# Tuning a minibinder against a Clostridium ASCH/PUA domain

The target, an ASCH/PUA domain-containing protein from Clostridium: MHELKILPQYFKDVQNGIKPFELRKNDRDFKVGDILILKEYKQGLTDSTGPEKVTVQKQGYTGRKIEKRITYILKGREYGLSKDYVILGLENNVINCGDSECIYNKGLECVRGEIHVHGTMCEDYTEEGEF

The starting design, a 66-residue minibinder: QLKELEPEIRGIFARINKIADELKAAAGGSSEEAEDEIENKLAANTNQHTNKIGEFIRLLKEAAAQ

Structure prediction before any mutation:
């Protein structure tokens, strides 16, 4: 089990299945089958454009986390990646979906870790260009 | 499939390696804060290539499962 920090924008992408991997420093013994605990962490932000420095976002854990099993490891030196890094392939949920125009549809599978259905409609359905 | 993506993936990894080296050199130290900042900026760069990296990892997992 490995606990790692993750910024909110990437937390969302992992949660949504858009980012099915993590690039991390090779600083521990990662193995296929290990659990990653990705803890959402806000980076501190300050505004220094005015006469005084003002904090616009305080750093800290948000309290959200995602658990993902490592399903593949691309080791450093493979395909030219630095030996200092690894890419950890993450498990996905299997939801078969026929909405092939949805940006979350990859090969008729939904890559979101969570979907919200109301009636007969998926509320998370999104087409390219809607953002 | 893997063969078609490999040249592009090698280019992406070479860019990641270069950015990591530049950030380590600029940091000058090995504090936890410097390591966190390097990791955050690398994540920002790799996020530009999420689709290609994700597809490559998926294909590698499928090949390993055969």
């Amino acid at each position: 089990m490995h606990e790692l920090k993750i910024l909110p924008q990437y937390f969302k992408d992992v949660q949504n299945g858009i980012k099915p991997f993590e690039l991390r420093k090779n600083d521990r013994d990662f193995k296929v089958g290990d659990i990653l605990i990705l803890k959402e962490y806000k980076q501190g932000l300050t505004d220094s454009t005015g006469p005084e420095k003002v904090t616009v976002q305080k750093q800290g854990y948000t309290g959200r986390k995602i658990e993902k099993r490592i399903t593949y490891i691309l080791k450093g030196r493979e395909y030219g990646l630095s030996k200092d890094y690894v890419i950890l392939g993450l498990e996905n949920n299997v939801i078969n979906c026929g909405d092939s125009e949805c940006i979350y549809n990859k090969g008729l599978e939904c890559v979101r870790g969570e979907i919200h259905v109301h009636g007969t409609m998926c509320e998370d359905y999104t087409e390219e260009g809607e953002f | 499939q893997l063969k078609e993506l490999e040249p592009e993936i090698r280019g992406i990894f070479a860019r990641i390696n270069k950015i990591a080296d530049e950030l380590k050199a600029a940091a000058g130290g090995s504090s936890e804060e410097a390591e966190d900042e390097i990791e955050n900026k690398l994540a920002a760069n790799t996020n530009q290539h999420t689709n290609k990296i994700g597809e490559f990892i998926r294909l590698l997992k499928e090949a390993a499962a055969q």

Two binder helices lie across a largely hydrophobic surface formed by target Phe21, Leu23, Tyr72, Leu74, Tyr79, Tyr85 and Ile87. Nearby, a target helix presents Gln9, Tyr10 and Asp13. All structures and binding effects here are model predictions, not experimental findings.

## Ile9→Tyr + Asn40→Gly + Leu60→Asp

Q: Would swapping the starting design for this mutant improve binding?

A: No, it is a predicted setback. Binder Asp60 hydrogen-bonds to target Tyr72 but gives up leucine's contact with target Tyr79, while binder Gly40 only grazes target Leu7. Binder Tyr9 finds no lasting partner. Lost packing may be the cost, and glycine can also destabilize a helix.

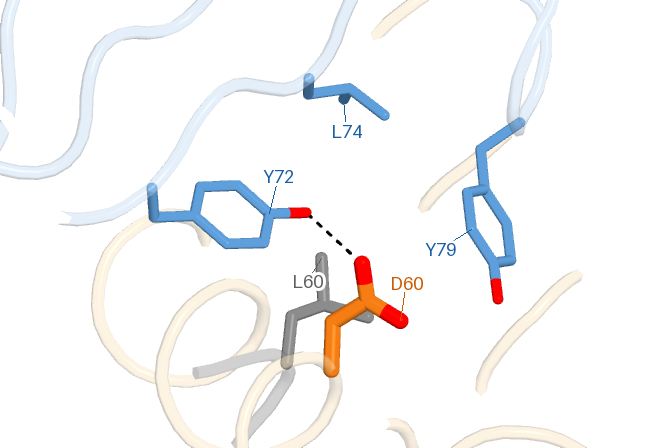
Leu60→Asp beside target Tyr72, Leu74 and Tyr79, with the old side chain gray, the new one orange and target residues blue. Only one of the repeated predictions is pictured each time, with dashes for its possible hydrogen bonds; the text follows the consensus of the predictions, so the two can differ.

## Ala20→Leu

Q: Does this mutant bind more poorly than the starting design?

A: No, it is predicted to bind more strongly, and Leu20 carries forward. Like alanine, it rests against target Tyr85. Elsewhere, binder Leu42 now reaches target Leu23, and binder Phe13 meets target Gly80. The larger hydrophobic side chain probably fills spare room.

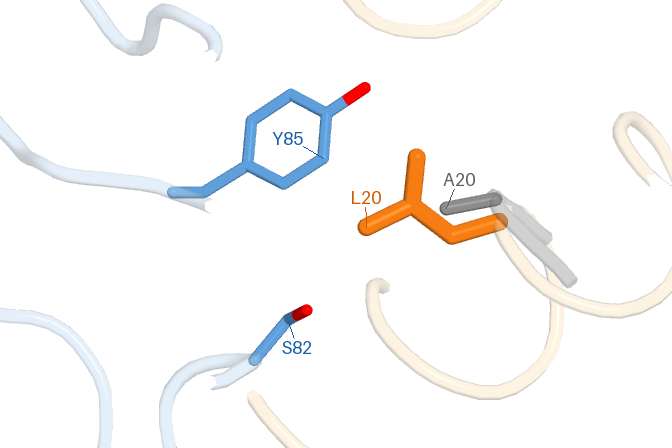
Ala20→Leu beside target Ser82 and Tyr85.

## Asn17→Asp + Leu42→Lys

Q: Does the binder hold the target better with these mutations?

A: No, modelled binding is worse. Binder Asn17 hydrogen-bonds to the backbone of target Gly80 and Ser82, whereas aspartate bonds only to Ser82. Binder Lys42 gains a bond to the backbone of target Leu23 but brings positive charge near target Arg24. Either the missing amide or the repulsion could be responsible.

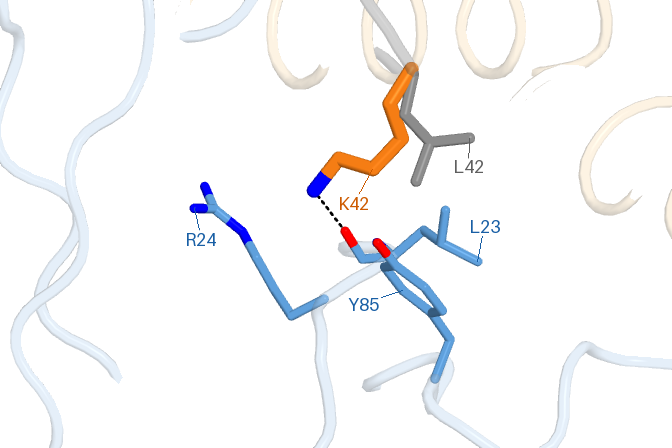
Leu42→Lys beside target Leu23, Arg24 and Tyr85.

## Arg10→Ala + Ile53→Met

Q: Gain, loss or no change from this pair?

A: A predicted loss. Trimming binder Arg10 removes most of its contact with target Tyr79. Binder Met53 keeps target Phe21 and adds target Ile87, but binder Ile57 leaves target Leu74. Methionine's extra reach may not repay the lost packing.

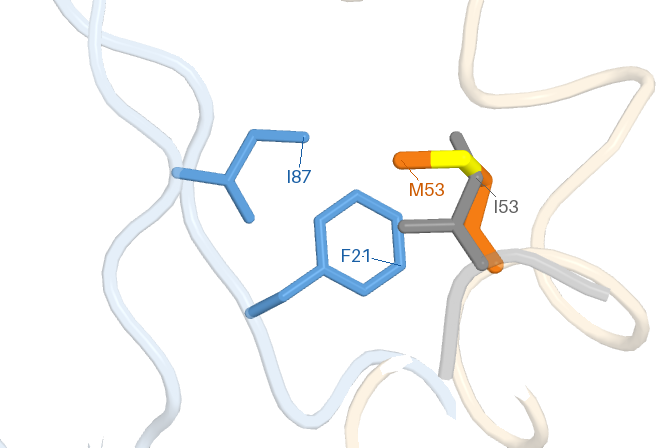
Ile53→Met beside target Phe21 and Ile87.

## Asp36→Asn + Asn47→Arg

Q: Would this mutant improve on the best design so far?

A: Yes, it is a predicted improvement, and both mutations stay. Binder Arg47 keeps asparagine's contact with target Tyr10, adds target Gln9 and forms a salt bridge with target Asp13. Binder Asn36 surrenders a salt bridge to target Lys5. The new charge pair plausibly outweighs the old, though neither mutation is tested alone.

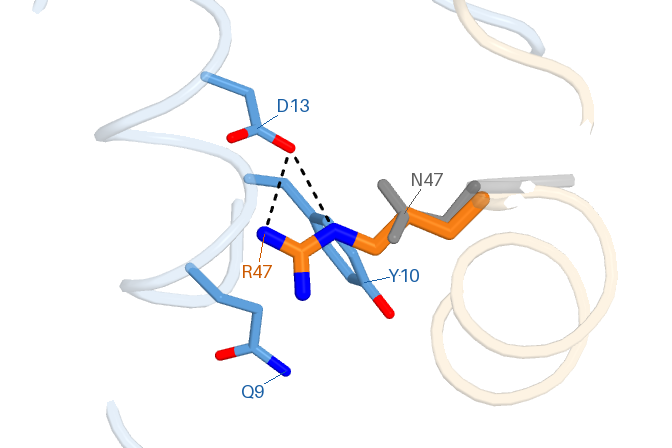
Asn47→Arg beside target Gln9, Tyr10 and Asp13.

## Phe13→His + Asn40→Val + Leu60→Phe

Q: Does this mutant bind more poorly than the best design so far?

A: Yes, predicted binding is far worse. The binder cannot be placed reliably, so its new contacts are unknown. Beforehand, binder Phe13 nestles among target Leu74, Tyr79, Gly80, Leu81 and Ile87. Polar histidine probably suits that greasy patch badly, but the changes facing target Leu7 and Tyr72 may contribute.

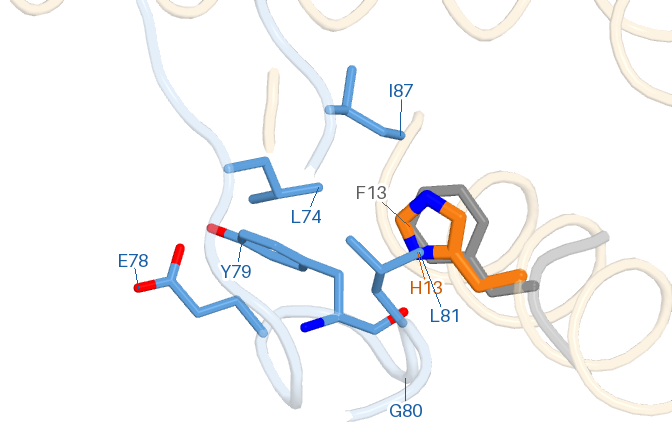
Phe13→His among target Leu74, Tyr79, Leu81 and Ile87.

## Lys24→Glu

Q: Does the binder hold the target better with this charge reversal?

A: No, computed binding is worse. Binder Lys24 pairs with target Asp84. Glutamate instead pairs with target Lys25 and hydrogen-bonds to target Tyr85, while binder Glu35 loses its own bridge to Lys25 and binder Ile16 leaves target Leu23. The new salt bridge seems merely to displace an existing one.

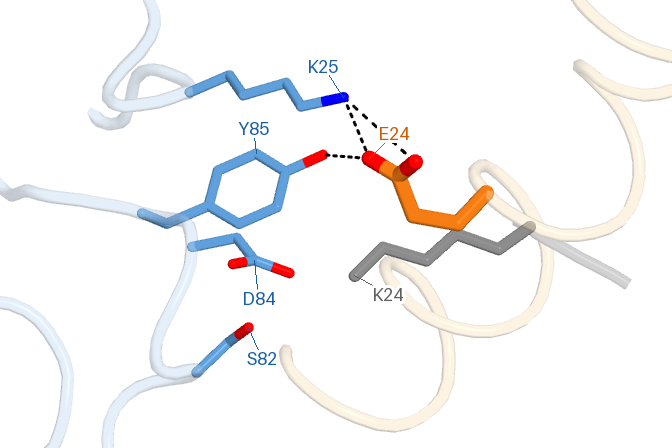
Lys24→Glu beside target Lys25, Asp84 and Tyr85.

## Glu6→Asp + Glu37→Arg + Gly54→Lys

Q: Gain, loss or no change from this trio?

A: A large predicted loss. Binder Asp6 still meets target Tyr79, binder Arg37 has no stable partner, and binder Lys54 presses on target Pro20, which glycine only skims. Farther off, binder Leu42 loses target Tyr85, and binder Glu39 loses its bond to the backbone of target Lys25. Lysine's bulk may nudge the helix out of position.

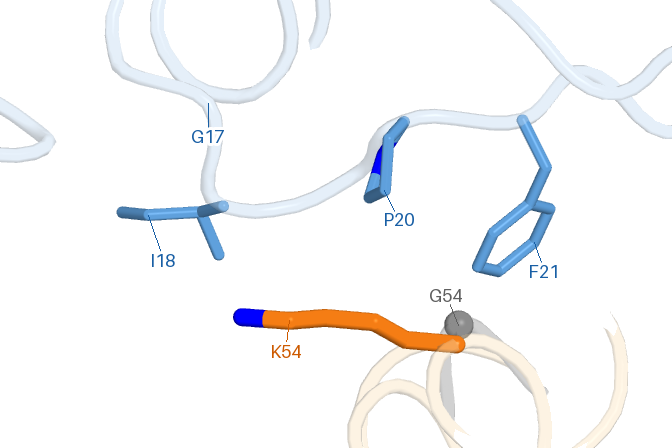
Gly54→Lys beside target Ile18, Pro20 and Phe21.

## Leu42→Val

Q: Would switching to this mutant improve binding?

A: No, it is a modelled setback. Binder Leu42 lies against target Leu23 and Tyr85, whereas valine hardly reaches even Leu23. Binder Phe56 also loses target Leu74. Hydrophobicity alone seems insufficient here without leucine's length.

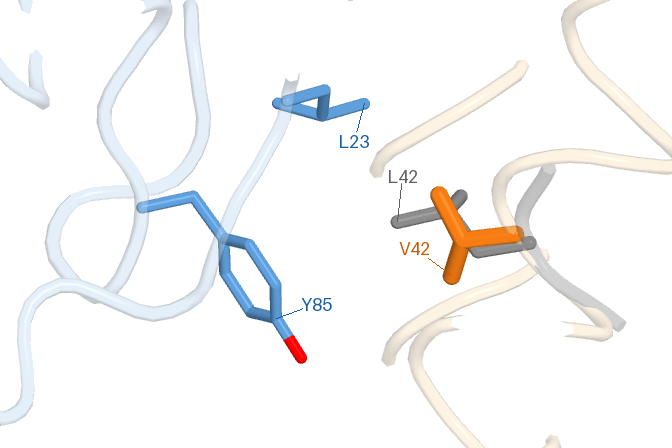
Leu42→Val beside target Leu23 and Tyr85.

## Lys24→Glu + Thr50→Val

Q: Is this mutant a weaker binder than the best design so far?

A: Yes, it is expected to be weaker. This time binder Glu24 sits near target Asp84, replacing a salt bridge with likely repulsion. Binder Val50 keeps threonine's contacts with target Ile18, Lys19 and Phe21. The result fits the earlier loss from Lys24→Glu alone, without clearing valine.

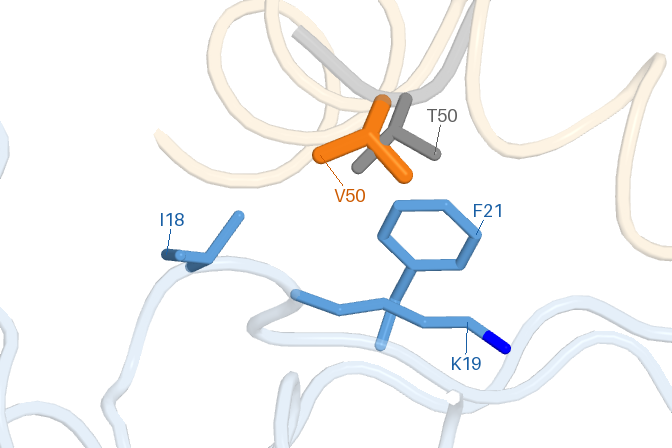
Thr50→Val beside target Ile18, Lys19 and Phe21.

## Ile38→Thr + Arg47→Asn + Lys61→Arg

Q: Does the binder hold the target better with these mutations?

A: No, predicted binding is much worse. Reverting binder Arg47 removes the salt bridge to target Asp13, a likely part of the cost. Binder Arg61 still bonds to target Thr71 but lacks lysine's bond to the backbone of target Leu90. Binder Thr38 loses isoleucine's faint contact with target Tyr85.

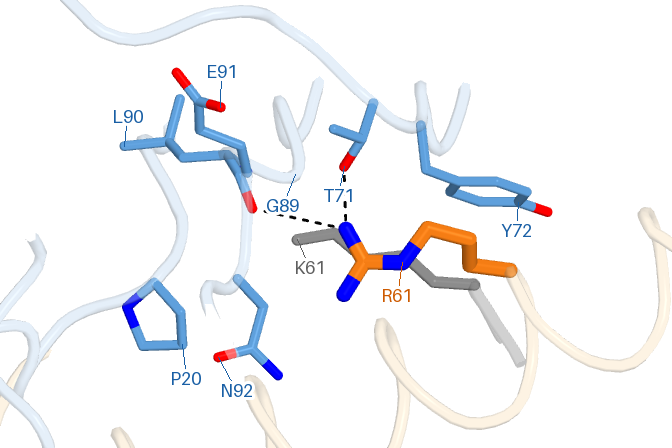
Lys61→Arg beside target Thr71, Tyr72 and Leu90.

## Thr50→Val

Q: Gain, loss or no change from this mutation alone?

A: A computed loss. Both side chains touch target Ile18, Lys19 and Phe21, so local contacts do not explain it. Farther away, binder Glu35 and Glu39 lose their respective salt bridge and hydrogen bond to target Lys25.

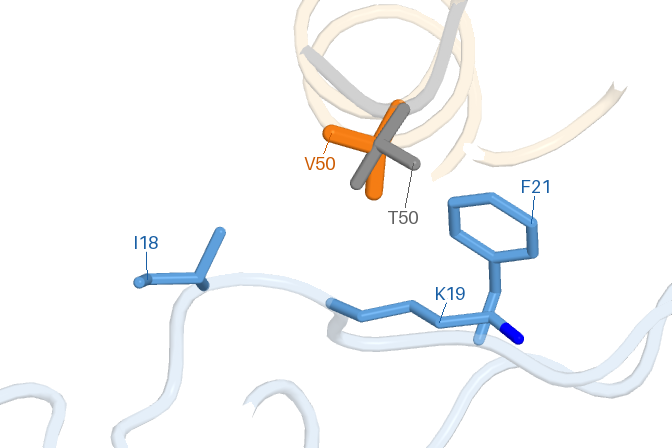
Thr50→Val with target Ile18, Lys19 and Phe21.

## Asn45→Phe + Thr46→Gln + Thr50→Val

Q: Would this mutant improve on the best design so far?

A: Yes, it is a predicted improvement, and all three mutations carry forward. Where binder Thr46 has no stable partner, glutamine hydrogen-bonds to target Tyr10 and leans on target Leu23. Binder Asn36 gains bonds to target Gln43 and the Gly44 backbone, although binder Glu35 loses its salt bridge.

Binder Val50 keeps the same neighbors and is unfavorable alone, so the gain appears to need one or both of its companions. Glutamine's reach is the likeliest explanation, since neither Asn45 nor Phe45 in the binder steadily contacts the target, but an indirect effect remains possible.

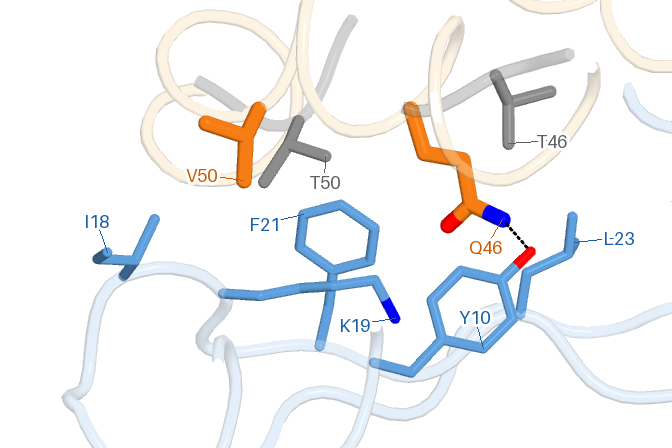
Thr46→Gln + Thr50→Val beside target Tyr10, Ile18, Lys19, Phe21 and Leu23.

## Glu32→Asp

Q: Does this mutant bind more poorly than the best design so far?

A: No, predicted binding is comparable, and Glu32 stays. This binder glutamate only brushes target Gly44 and Gln59, and the shorter aspartate makes no lasting contact. There seems little to lose at this edge.

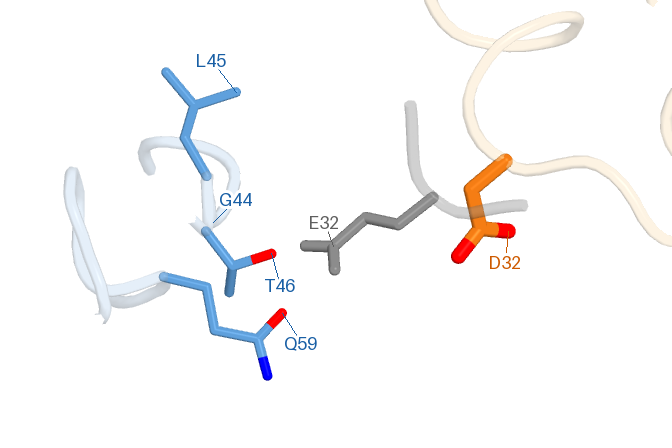
Glu32→Asp beside target Gly44, Leu45, Thr46 and Gln59.

## Leu60→Ala

Q: Does the binder hold the target better with alanine here?

A: No, modelled binding is about the same, and Leu60 stays. This binder leucine touches target Tyr72, Leu74 and Tyr79, while alanine keeps only Tyr72. The extra packing looks dispensable, so the earlier setback involving Leu60→Asp more likely reflects its charge or the accompanying mutations.

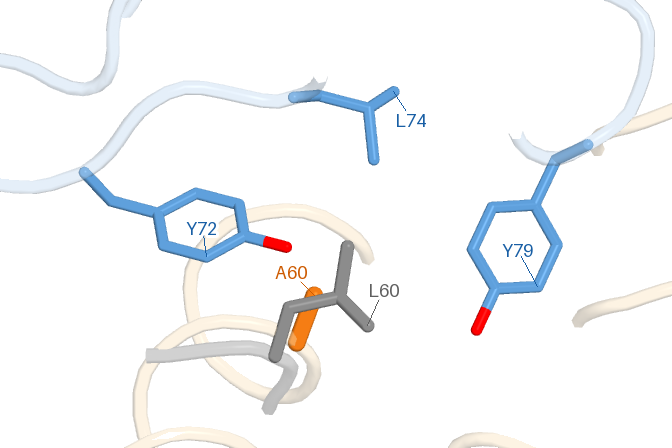
Leu60→Ala beside target Tyr72, Leu74 and Tyr79.

## Leu20→Met + Ile53→Trp + Lys61→Met

Q: Gain, loss or no change from this combination?

A: A large predicted loss. Binder Met20 retains target Leu23 and Tyr85, and binder Trp53 retains target Phe21, but binder Met61 drops lysine's hydrogen bond to target Thr71. Binder Phe56 and Ile57 both leave target Leu74. Tryptophan's bulk and the missing bond are plausible causes.

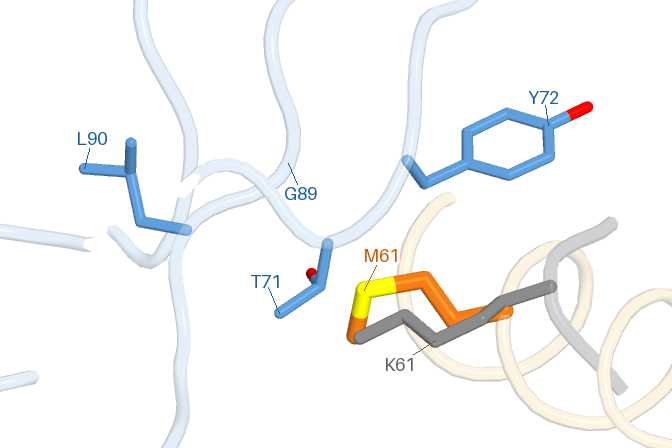
Lys61→Met beside target Thr71, Tyr72, Gly89 and Leu90.

## The final design

The best design overall carries Ala20→Leu + Asp36→Asn + Asn45→Phe + Thr46→Gln + Asn47→Arg + Thr50→Val. It is predicted to bind far better than the start, with a confidently modelled interface.

Its sequence: QLKELEPEIRGIFARINKILDELKAAAGGSSEEAENEIENKLAAFQRQHVNKIGEFIRLLKEAAAQ

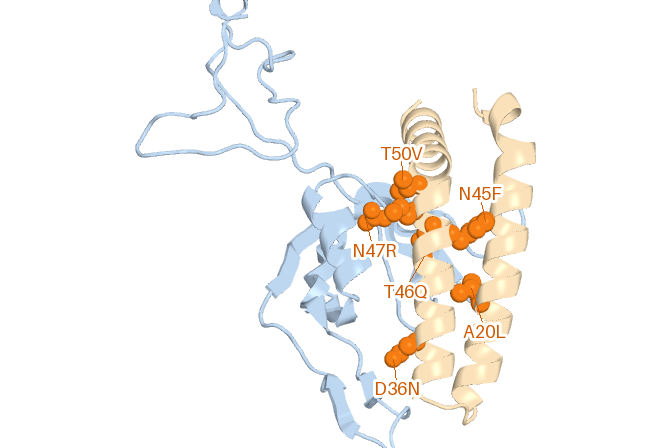
The final complex, with the target pale blue, the binder pale orange and side chains that differ from the start as orange spheres.

## What this target wants

The predictions favor a well-fitted hydrophobic center. Binder Phe13, Phe56 and Ile57 gather around target Leu74, and binder Ile53 covers target Phe21. The clearest evidence is near target Leu23 and Tyr85, where leucine beats alanine at binder position 20 and valine at 42.

Around that center, they favor polar side chains that reach a partner: binder Arg47 to target Asp13, binder Gln46 to target Tyr10, binder Asn17 to the target backbone at Gly80 and Ser82, and binder Lys61 to target Thr71. These preferences come from combined mutations and are less certain. The binder tolerates aspartate at 32 and alanine at 60.

The predictions disfavor binder Glu24, Val42 and, on its own, Val50. More tentatively, they argue against histidine at 13, new charges at 17, 42 or 60, and added bulk at 53 or 54.